The binder, an antibody Fv, covered a surface of helices, strand residues and connecting loops on a bacterial nucleotidyltransferase domain-containing protein. All structures and binding effects described here are model predictions, and experiments might show otherwise.

Target sequence: MRFGLSETEYEFITETIVKPLAAHGATVWCFGSRARGNNLRFSDLDLMVDAPADLQSQLDELAEQLVESNFPYKVDVVQLRNFAKAYLENFYRERVLWDSGLKSEKSQP

Starting design: VH: QVQLVQSGAELKKPGSSVKVSCKASGYTFIDYDMNWVKQAPGQGLEWIGRINTYLDTAHYNQDFKDKATLTVDKSTNTAYMELSSLRSEDTAVYYCARIELGALDDWGQGTLVTVSS VL: DIQMTQSPSTLSASVGDRVTITCKASENIDDYLSWYQQKPGKAPKLLIYGADILHTGVPSRFSGSGSGTDFTLTISSLQPDDFATYYCGQFLDYLGTFGQGTKVEVK

Co-folded model of the target and the binder:
């Protein structure tokens, strides 16, 4: 089980969050307890988004989709550009790439 | 330990092209973007561009978008930079550098490209 | 594009001097500034990231400060090994820029 999620839960996040963000040139990482492998059953799913542009409007839309879904856990999606410096070392130590399954696509400058 | 080993020096004629390699070891290649930096003789550092090694997508300094092409080979953990239509002002040392924590924390040894007629 | 302006361009100093180099960004970059040292014929070496965090193995006489647009690298007591060229750099949003460099040379 990847990130302590069922296959259905993992696929839902992949299709709903990770693939749409990858289409905007973002790399998505899991961090926190689910990346460490010591999560509780209902632990938050913590996702970091690293992208060349500010994707806050896209993240706000995805958050709305998550609220409207029946996904059972809180999903916290933050952008690396906004992440507090004090926590960066821990993030880089813990992070695990969320494979979108997409082939690479060229992005424009 | 992290190592970035670049290909050797190149002597090229104007109008030709060159492809510089940067072979990475000691870390998970697709977890870190690779950057390329130019330093002309006696000059400062000039950022060329950055490639996302997982997505295989590159972003360029506007001054280099028609000059440089960044690619990766994930199977060999190698990043490449190709310079086209070489001119004398392309004579420089070129570095690859890994980005971590918003900084270029590990650098290749540099590759001298000399363009002379 | 974010412009990075270093001053001074050249600095003459003696061993034991306190050396200060400044870097100004044309836009707010929070604390995403890094400092590099380069000696002739060598690749640059990361000294400081996050404006004020020493990279592993960097002597404690080096320090960084600042946030927003104004940043400072300080060498508290210059040593013979510190005669080099120093660069600031930022790499936000997949757009990188360096300052033009500051050469620290023997007085």
């Amino acid at each position: 089980m990847r990130f302590g999620l069922s296959e259905t839960e993992y696929e839902f996040i992949t299709e709903t969050i990770v693939k749409p963000l990858a289409a905007h040139g973002a790399t998505v990482w899991c961090f926190g307890s689910r990346a460490r492998g010591n999560n509780l059953r209902f632990s938050d799913l913590d996702l970091m988004v690293d992208a060349p542009a500010d994707l806050q409007s896209q993240l706000d839309e995805l958050a709305e989709q998550l609220v409207e879904s029946n996904f059972p856990y809180k999903v916290d999606v933050v952008q690396l550009r906004n992440f507090a410096k004090a926590y960066l070392e821990n993030f880089y130590r813990e992070r695990v790439l969320w494979d979108s399954g997409l082939k690479s696509e060229k992005s424009q400058p | 330990q992290v190592q970035l080993v670049q290909s050797g020096a190149e002597l090229k004629k104007p109008g030709s092209s060159v492809k510089v390699s940067c072979k990475a070891s000691g870390y998970t290649f697709i977890d870190y973007d690779m950057n390329w930096v130019k330093q002309a003789p006696g000059q400062g550092l000039e950022w060329i561009g950055r490639i996302n090694t997982y997505l295989d997508t590159a972003h360029y300094n506007q001054d280099f978008k028609d000059k440089a092409t960044l690619t990766v080979d994930k199977s060999t953990n190698t990043a490449y930079m190709e310079l086209s239509s070489l001119r004398s002002e392309d004579t420089a040392v070129y570095y690859c550098a890994r980005i971590e924590l918003g900084a270029l924390d590990d650098w290749g040894q540099g590759t001298l490209v000399t363009v002379s007629s | 594009d974010i412009q990075m302006t270093q001053s001074p361009s050249t600095l003459s100093a003696s061993v034991g001097d306190r050396v200060t180099i400044t870097c100004k960004a044309s836009e707010n970059i929070d604390d995403y500034l890094s400092w590099y040292q380069q000696k002739p014929g060598k690749a640059p070496k990361l000294l400081i990231y996050g404006a004020d965090i020493l990279h592993t193995g960097v002597p404690s006489r080096f320090s960084g400060s600042g946030s927003g647009t104004d940043f400072t690298l300080t060498i508290s007591s210059l040593q013979p090994d510190d005669f080099a060229t120093y660069y600031c750099g930022q790499f936000l949003d997949y757009l990188g820029t360096f300052g033009q460099g500051t050469k620290v040379e023997v007085k």

Residues prefixed H: or L: belong to the binder's heavy or light chain, and unprefixed residues to the target, with each chain numbered sequentially. At the start, the heavy chain lay against Trp29, Leu97 and the helix bearing Leu88, Glu89 and Tyr92, while the light chain met Lys85 and the loop from Asp50 to Pro52. Each design was made from, and compared with, the best so far, called the template.

Design 1 combined H:D56G, H:L101G and L:D93N, and ranked lower. H:Leu101, in CDR-H3, had rested against Leu88, Glu89 and Tyr92, whereas the other two residues made little contact. The mutant could not be placed reliably, but glycine has no side chain to cover that helix, making it the likeliest cause.

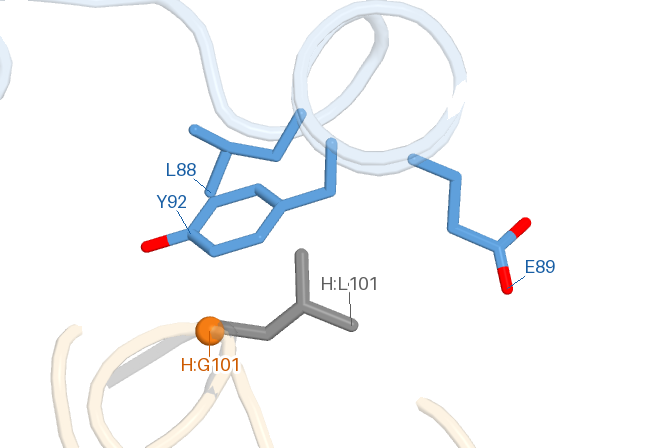
H:L101G is overlaid on the template's pose beside Leu88, Glu89 and Tyr92, with the old side chain gray, the new residue orange and the target blue. The close-ups each come from a single predicted structure, whose polar contacts are dashed; the text goes by what most predictions agree on, which may be fewer bonds.

With L:G50R, L:D52W and L:Y94R, design 2 was predicted to bind more weakly. In the template, CDR-L2 held Lys85 through a backbone hydrogen bond from L:Gly50 and a salt bridge from L:Asp52, and L:Tyr94 lay along Asp50, Ala51 and Pro52. No dependable pose emerged, although trading an acid for added positive charge near a lysine was plausibly unfavorable.

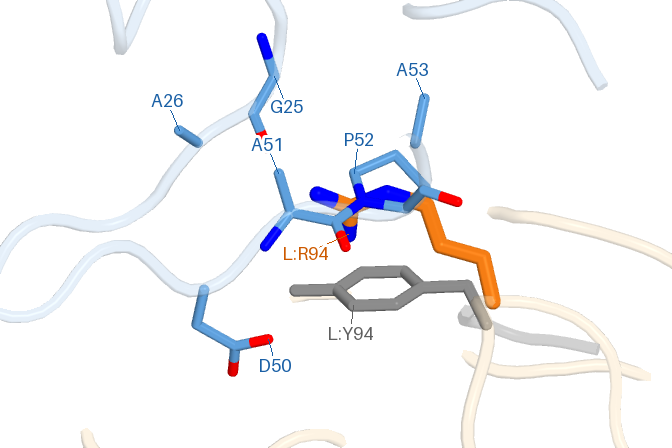
L:Y94R is overlaid on the template's pose near Asp50, Ala51 and Pro52.

Design 3 carried L:D52N, L:D93T and L:Y94I, and its predicted affinity fell. Its placement was also uncertain. Asparagine lacks the charge that paired with Lys85, and isoleucine lacks the flat ring that covered the Pro52 loop, so either loss could have mattered.

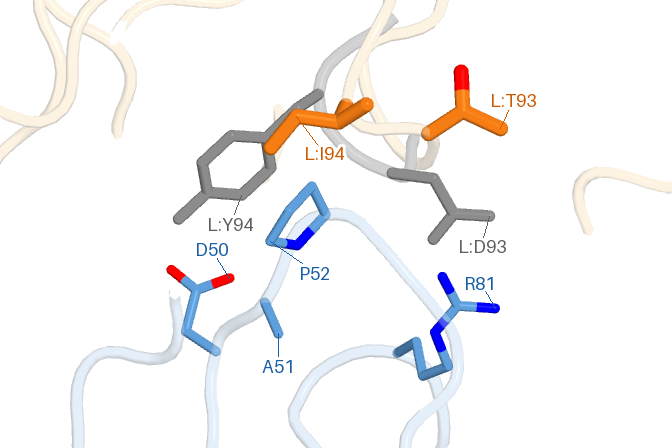
L:Y94I and L:D93T are overlaid on the template's pose near Asp50, Ala51, Pro52 and Arg81.

Design 4 made the single mutation H:G102F and ranked far higher, becoming the template. The CDR-H3 glycine had made no lasting contact, but phenylalanine settled against Leu80 and Leu88. Burying these nonpolar side chains under a ring probably explained the gain. Elsewhere, Thr27 lost its hydrogen bond with H:Asn52 and gained packing from H:Leu55.

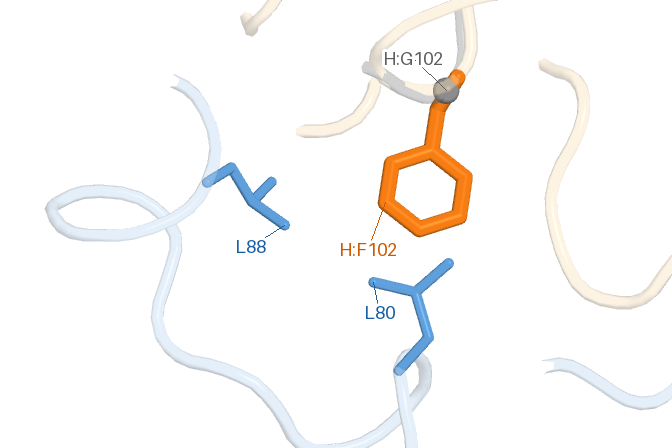
H:G102F is shown with Leu80 and Leu88.

Design 5, with H:D31E, H:E100I and H:L101Y, ranked lower. The binder adopted a different pose, in which H:Ile100 met Asp99 and H:Tyr101 lay against Arg2, Phe3, Val96 and Leu102. Both positions had left Tyr92, and H:Glu31 lacked the former backbone hydrogen bond to Arg95. The new contacts evidently did not compensate.

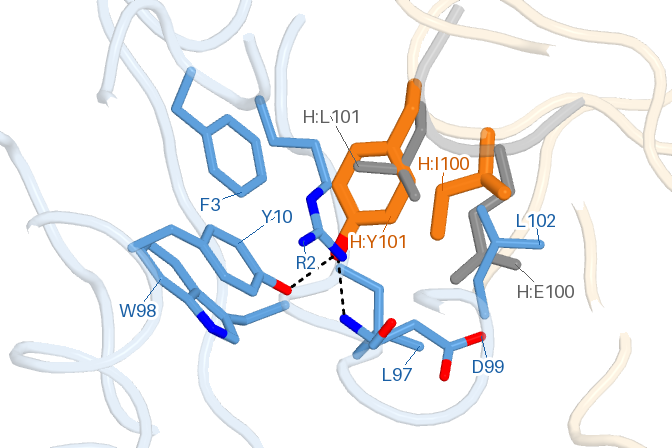
H:L101Y and H:E100I are shown near Arg2, Phe3, Tyr10, Asp99 and Leu102, with the template overlaid on the new pose.

Predicted affinity rose in design 6, which combined H:D31E, H:N52V and H:E100I and became the template. H:Glu31 kept the contacts with Trp29 and Arg95, H:Val52 only grazed Thr27, and H:Ile100 packed against Tyr92 as glutamate had. L:Tyr94 gained a hydrogen bond to the Asp50 backbone. Isoleucine may suit an aromatic neighbor better than an acid does, but such similar contacts left the source of the gain unclear.

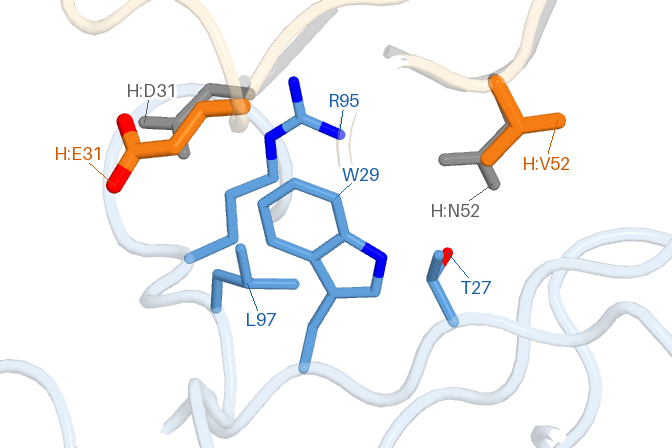
H:D31E and H:N52V are shown with Thr27, Trp29, Arg95 and Leu97.

Design 7 introduced H:L55R, L:D93N and L:L95R, and was predicted to bind much more weakly. In CDR-H2, H:Arg55 hydrogen-bonded to the backbones of Ala22 and Ala26, but both it and H:Tyr54 lost their packing against Thr27, and H:Ile30 left Leu97. The salt bridge from L:Asp93 to Arg81 became a hydrogen bond, while L:Arg95 found no stable partner. The added polar bonds apparently could not make up for the lost packing.

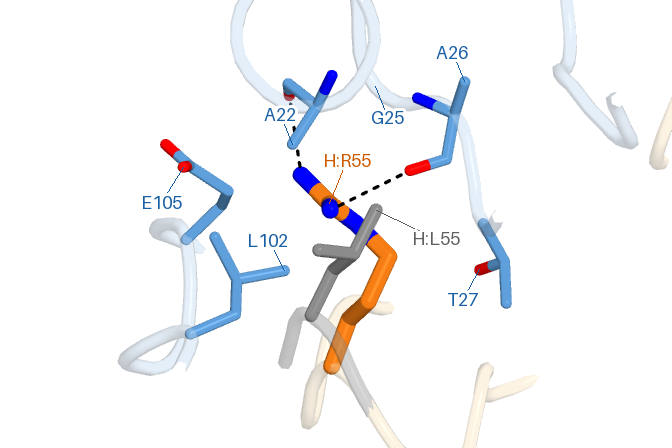
H:L55R is shown with Ala22, Gly25, Ala26 and Thr27.

The mutations H:L55I, L:D31Y and L:D93N left design 8 ranked lower. Isoleucine, like arginine, reached Gly25 but not Thr27, suggesting that leucine's shape fitted better. L:Tyr31 added backbone hydrogen bonds to Phe83 and Lys85 and contact with Leu88, but removed an acid from beside Lys85. The Arg81 salt bridge again became a hydrogen bond.

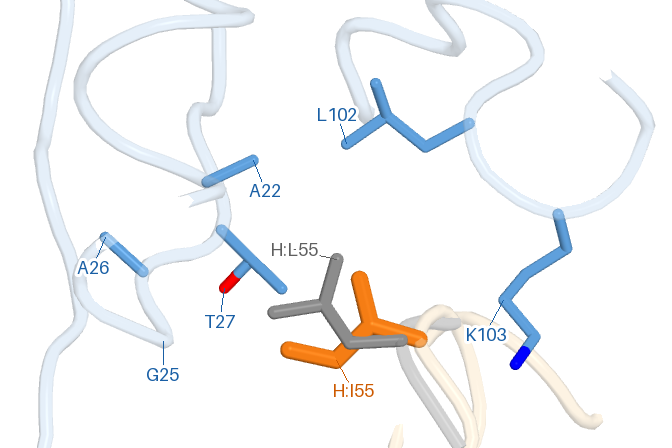
H:L55I is shown with Ala22, Gly25, Ala26 and Thr27.

In design 9, H:E31F, H:Y32D and H:L101H lowered predicted affinity. H:Phe31 extended its packing from Trp29 to Arg95 and Leu97, H:Asp32 formed a salt bridge with Arg95, and H:His101 hydrogen-bonded to Glu89. However, H:Ile30 lost Leu97, and both H:Tyr54 and H:Leu55 lost Thr27. Local gains may have come at the expense of the neighbors' fit.

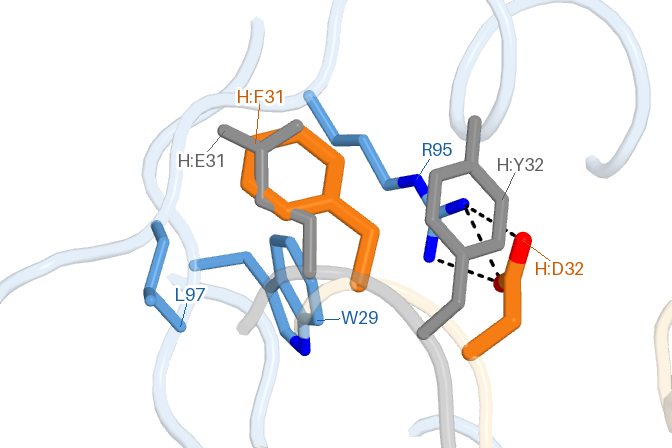
H:E31F and H:Y32D are shown with Trp29, Arg95 and Leu97.

Design 10 brought together H:L101Y, L:Y32N and L:D93N, and was predicted to bind more tightly, so it became the template. Unlike in design 5, H:Tyr101 stayed on Leu88, Glu89 and Tyr92, while L:Asn32 gave up tyrosine's contacts with Lys85 and Leu88. L:Asn93 hydrogen-bonded to Arg81 in place of the salt bridge, L:Tyr94 gained a bond to the Ala51 backbone, and L:Tyr49 lost one to Glu89. Shrinking one side chain near Leu88 may have made room for the other, though no mutation was tested alone.

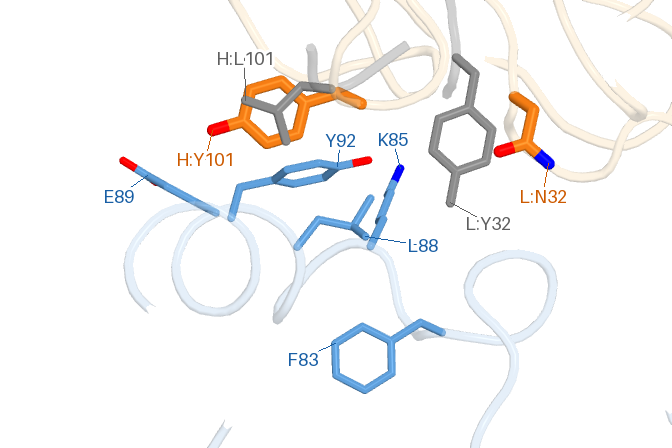
H:L101Y and L:Y32N are shown with Phe83, Lys85, Leu88, Glu89 and Tyr92.

Design 11, bearing H:Y54K, L:N93M and L:Y94F, ranked far lower and had no reliable pose. H:Tyr54 had packed against Thr27, Leu97 and Asp99 while hydrogen-bonding to Asp99 and the Ser100 backbone, a double role that flexible lysine would struggle to fill. The other mutations removed polar groups that had served Arg81 and the Asp50 loop.

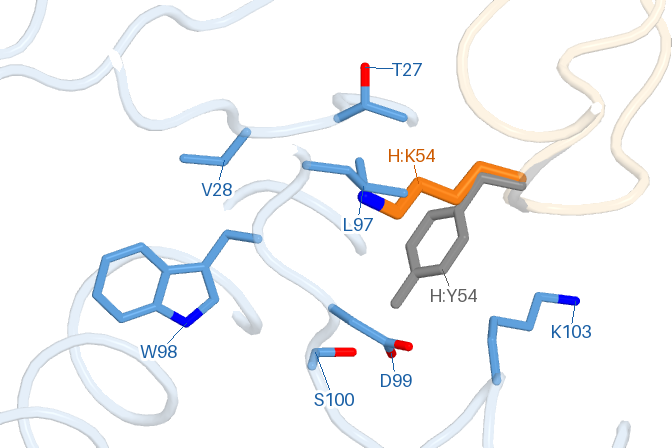
H:Y54K is overlaid on the template's pose near Thr27, Leu97, Asp99 and Ser100.

Predicted affinity fell sharply with H:H59R, H:F102E and L:Y94I in design 12. H:Arg59 preserved histidine's contact with Pro52, but H:Glu102 no longer engaged Leu80 or Leu88, as expected of a charge facing leucines. L:Ile94 merely brushed Pro52, losing tyrosine's packing and hydrogen bonds, and H:Asp33 came close to the like-charged Asp50.

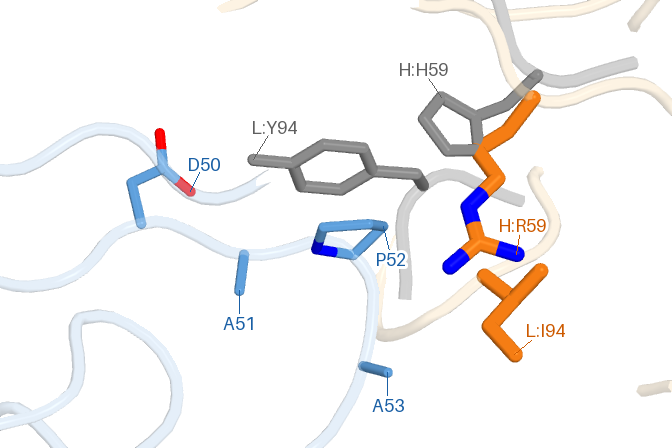
L:Y94I and H:H59R are shown with Asp50, Ala51, Pro52 and Ala53.

Design 13 contained H:I30V, L:D31A and L:G50S, and ranked far lower. The pose changed: H:Val30 made a backbone hydrogen bond to Arg95 instead of packing against Leu97, and the two light-chain positions left Lys85 for glancing contacts at the target's N terminus. Losing the L:Asp31 salt bridge and adding a side chain at L:Gly50 may have loosened the hold on that lysine.

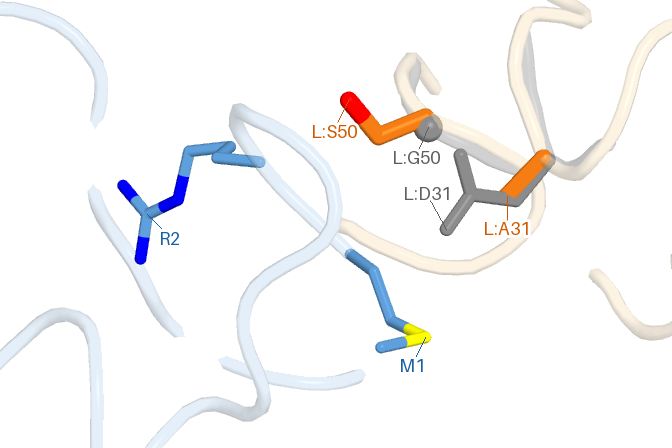
L:G50S and L:D31A are shown near Met1 and Arg2, with the template overlaid on the new pose.

With H:I30S, L:D31E and L:Y94F, design 14 ranked about level with the template, which was retained. H:Ser30 lost Leu97, but L:Glu31 preserved the Lys85 salt bridge. L:Phe94 still covered Asp50, Ala51 and Pro52 without hydrogen bonds, and H:Asp33 again approached Asp50. The ring therefore seemed more important than its hydroxyl, pointing to the other mutations as the trouble in design 11.

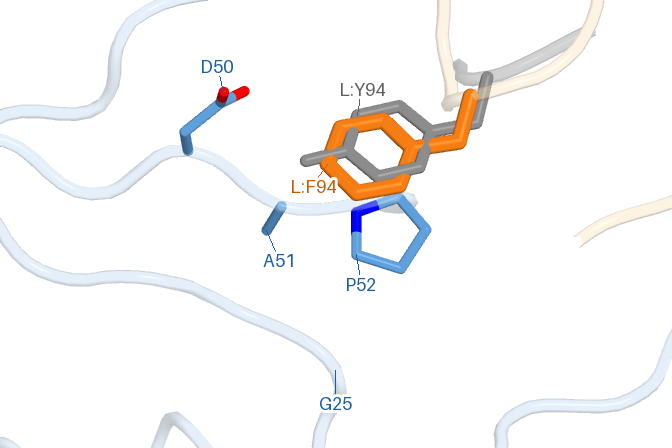
L:Y94F is shown with Gly25, Asp50, Ala51 and Pro52.

Design 15 combined H:F102R, L:G50P and L:I53T, and was predicted to bind far more weakly. Its pose was too uncertain to assign contacts. Arginine put a charge where phenylalanine had covered the leucines, proline constrained a backbone that had bonded to Lys85, and threonine offered less nonpolar surface than the isoleucine that had lain against that lysine.

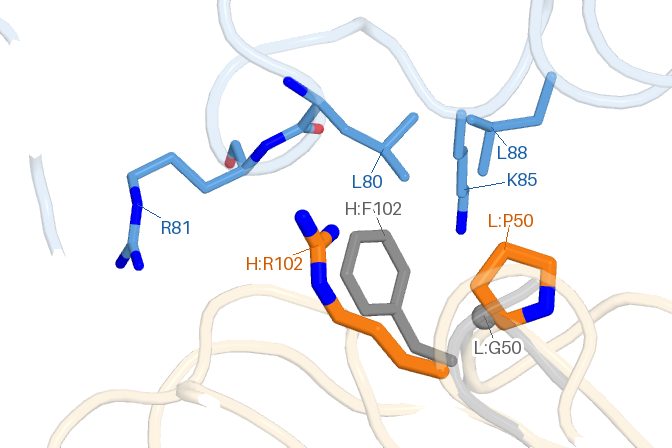
H:F102R and L:G50P are overlaid on the template's pose near Leu80, Arg81, Lys85 and Leu88.

Design 10 was thus the best overall, ranking far above the start with a confidently predicted interface. It carried H:G102F from design 4, H:D31E, H:N52V and H:E100I from design 6, and its own H:L101Y, L:Y32N and L:D93N.

Final design: VH: QVQLVQSGAELKKPGSSVKVSCKASGYTFIEYDMNWVKQAPGQGLEWIGRIVTYLDTAHYNQDFKDKATLTVDKSTNTAYMELSSLRSEDTAVYYCARIIYFALDDWGQGTLVTVSS VL: DIQMTQSPSTLSASVGDRVTITCKASENIDDNLSWYQQKPGKAPKLLIYGADILHTGVPSRFSGSGSGTDFTLTISSLQPDDFATYYCGQFLNYLGTFGQGTKVEVK

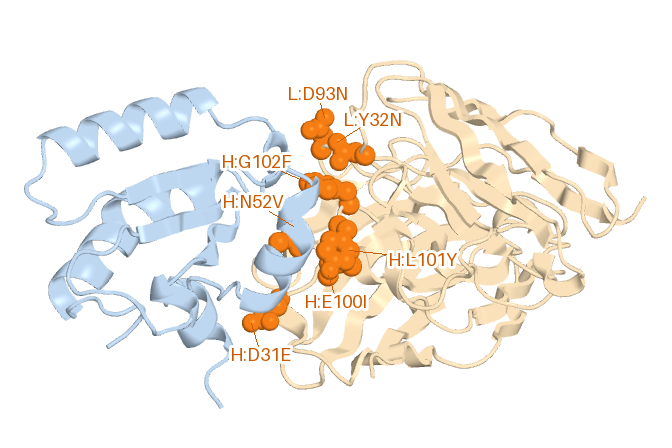
The final complex is shown with the target pale blue, the binder pale orange and the side chains that differ from the start as orange spheres.

The predictions favored a largely nonpolar CDR-H3 over Leu80, Leu88 and Tyr92. H:Phe102 had the clearest support, alongside H:Ile100 and H:Tyr101, the latter in company with the smaller L:Asn32. They also favored H:Tyr54 and H:Leu55 around Thr27, and an aromatic ring at L:94 along the Pro52 loop. Lys85 was best served by acids at L:31 and L:52, with glycine at L:50.

The changes to avoid were a charge at H:102, glycine at H:101, a nonaromatic residue at L:94, loss of the acids around Lys85, and new contacts that displaced existing packing. Because these were tested only in combination, the evidence against each was less direct than the evidence for covering the two leucines with phenylalanine.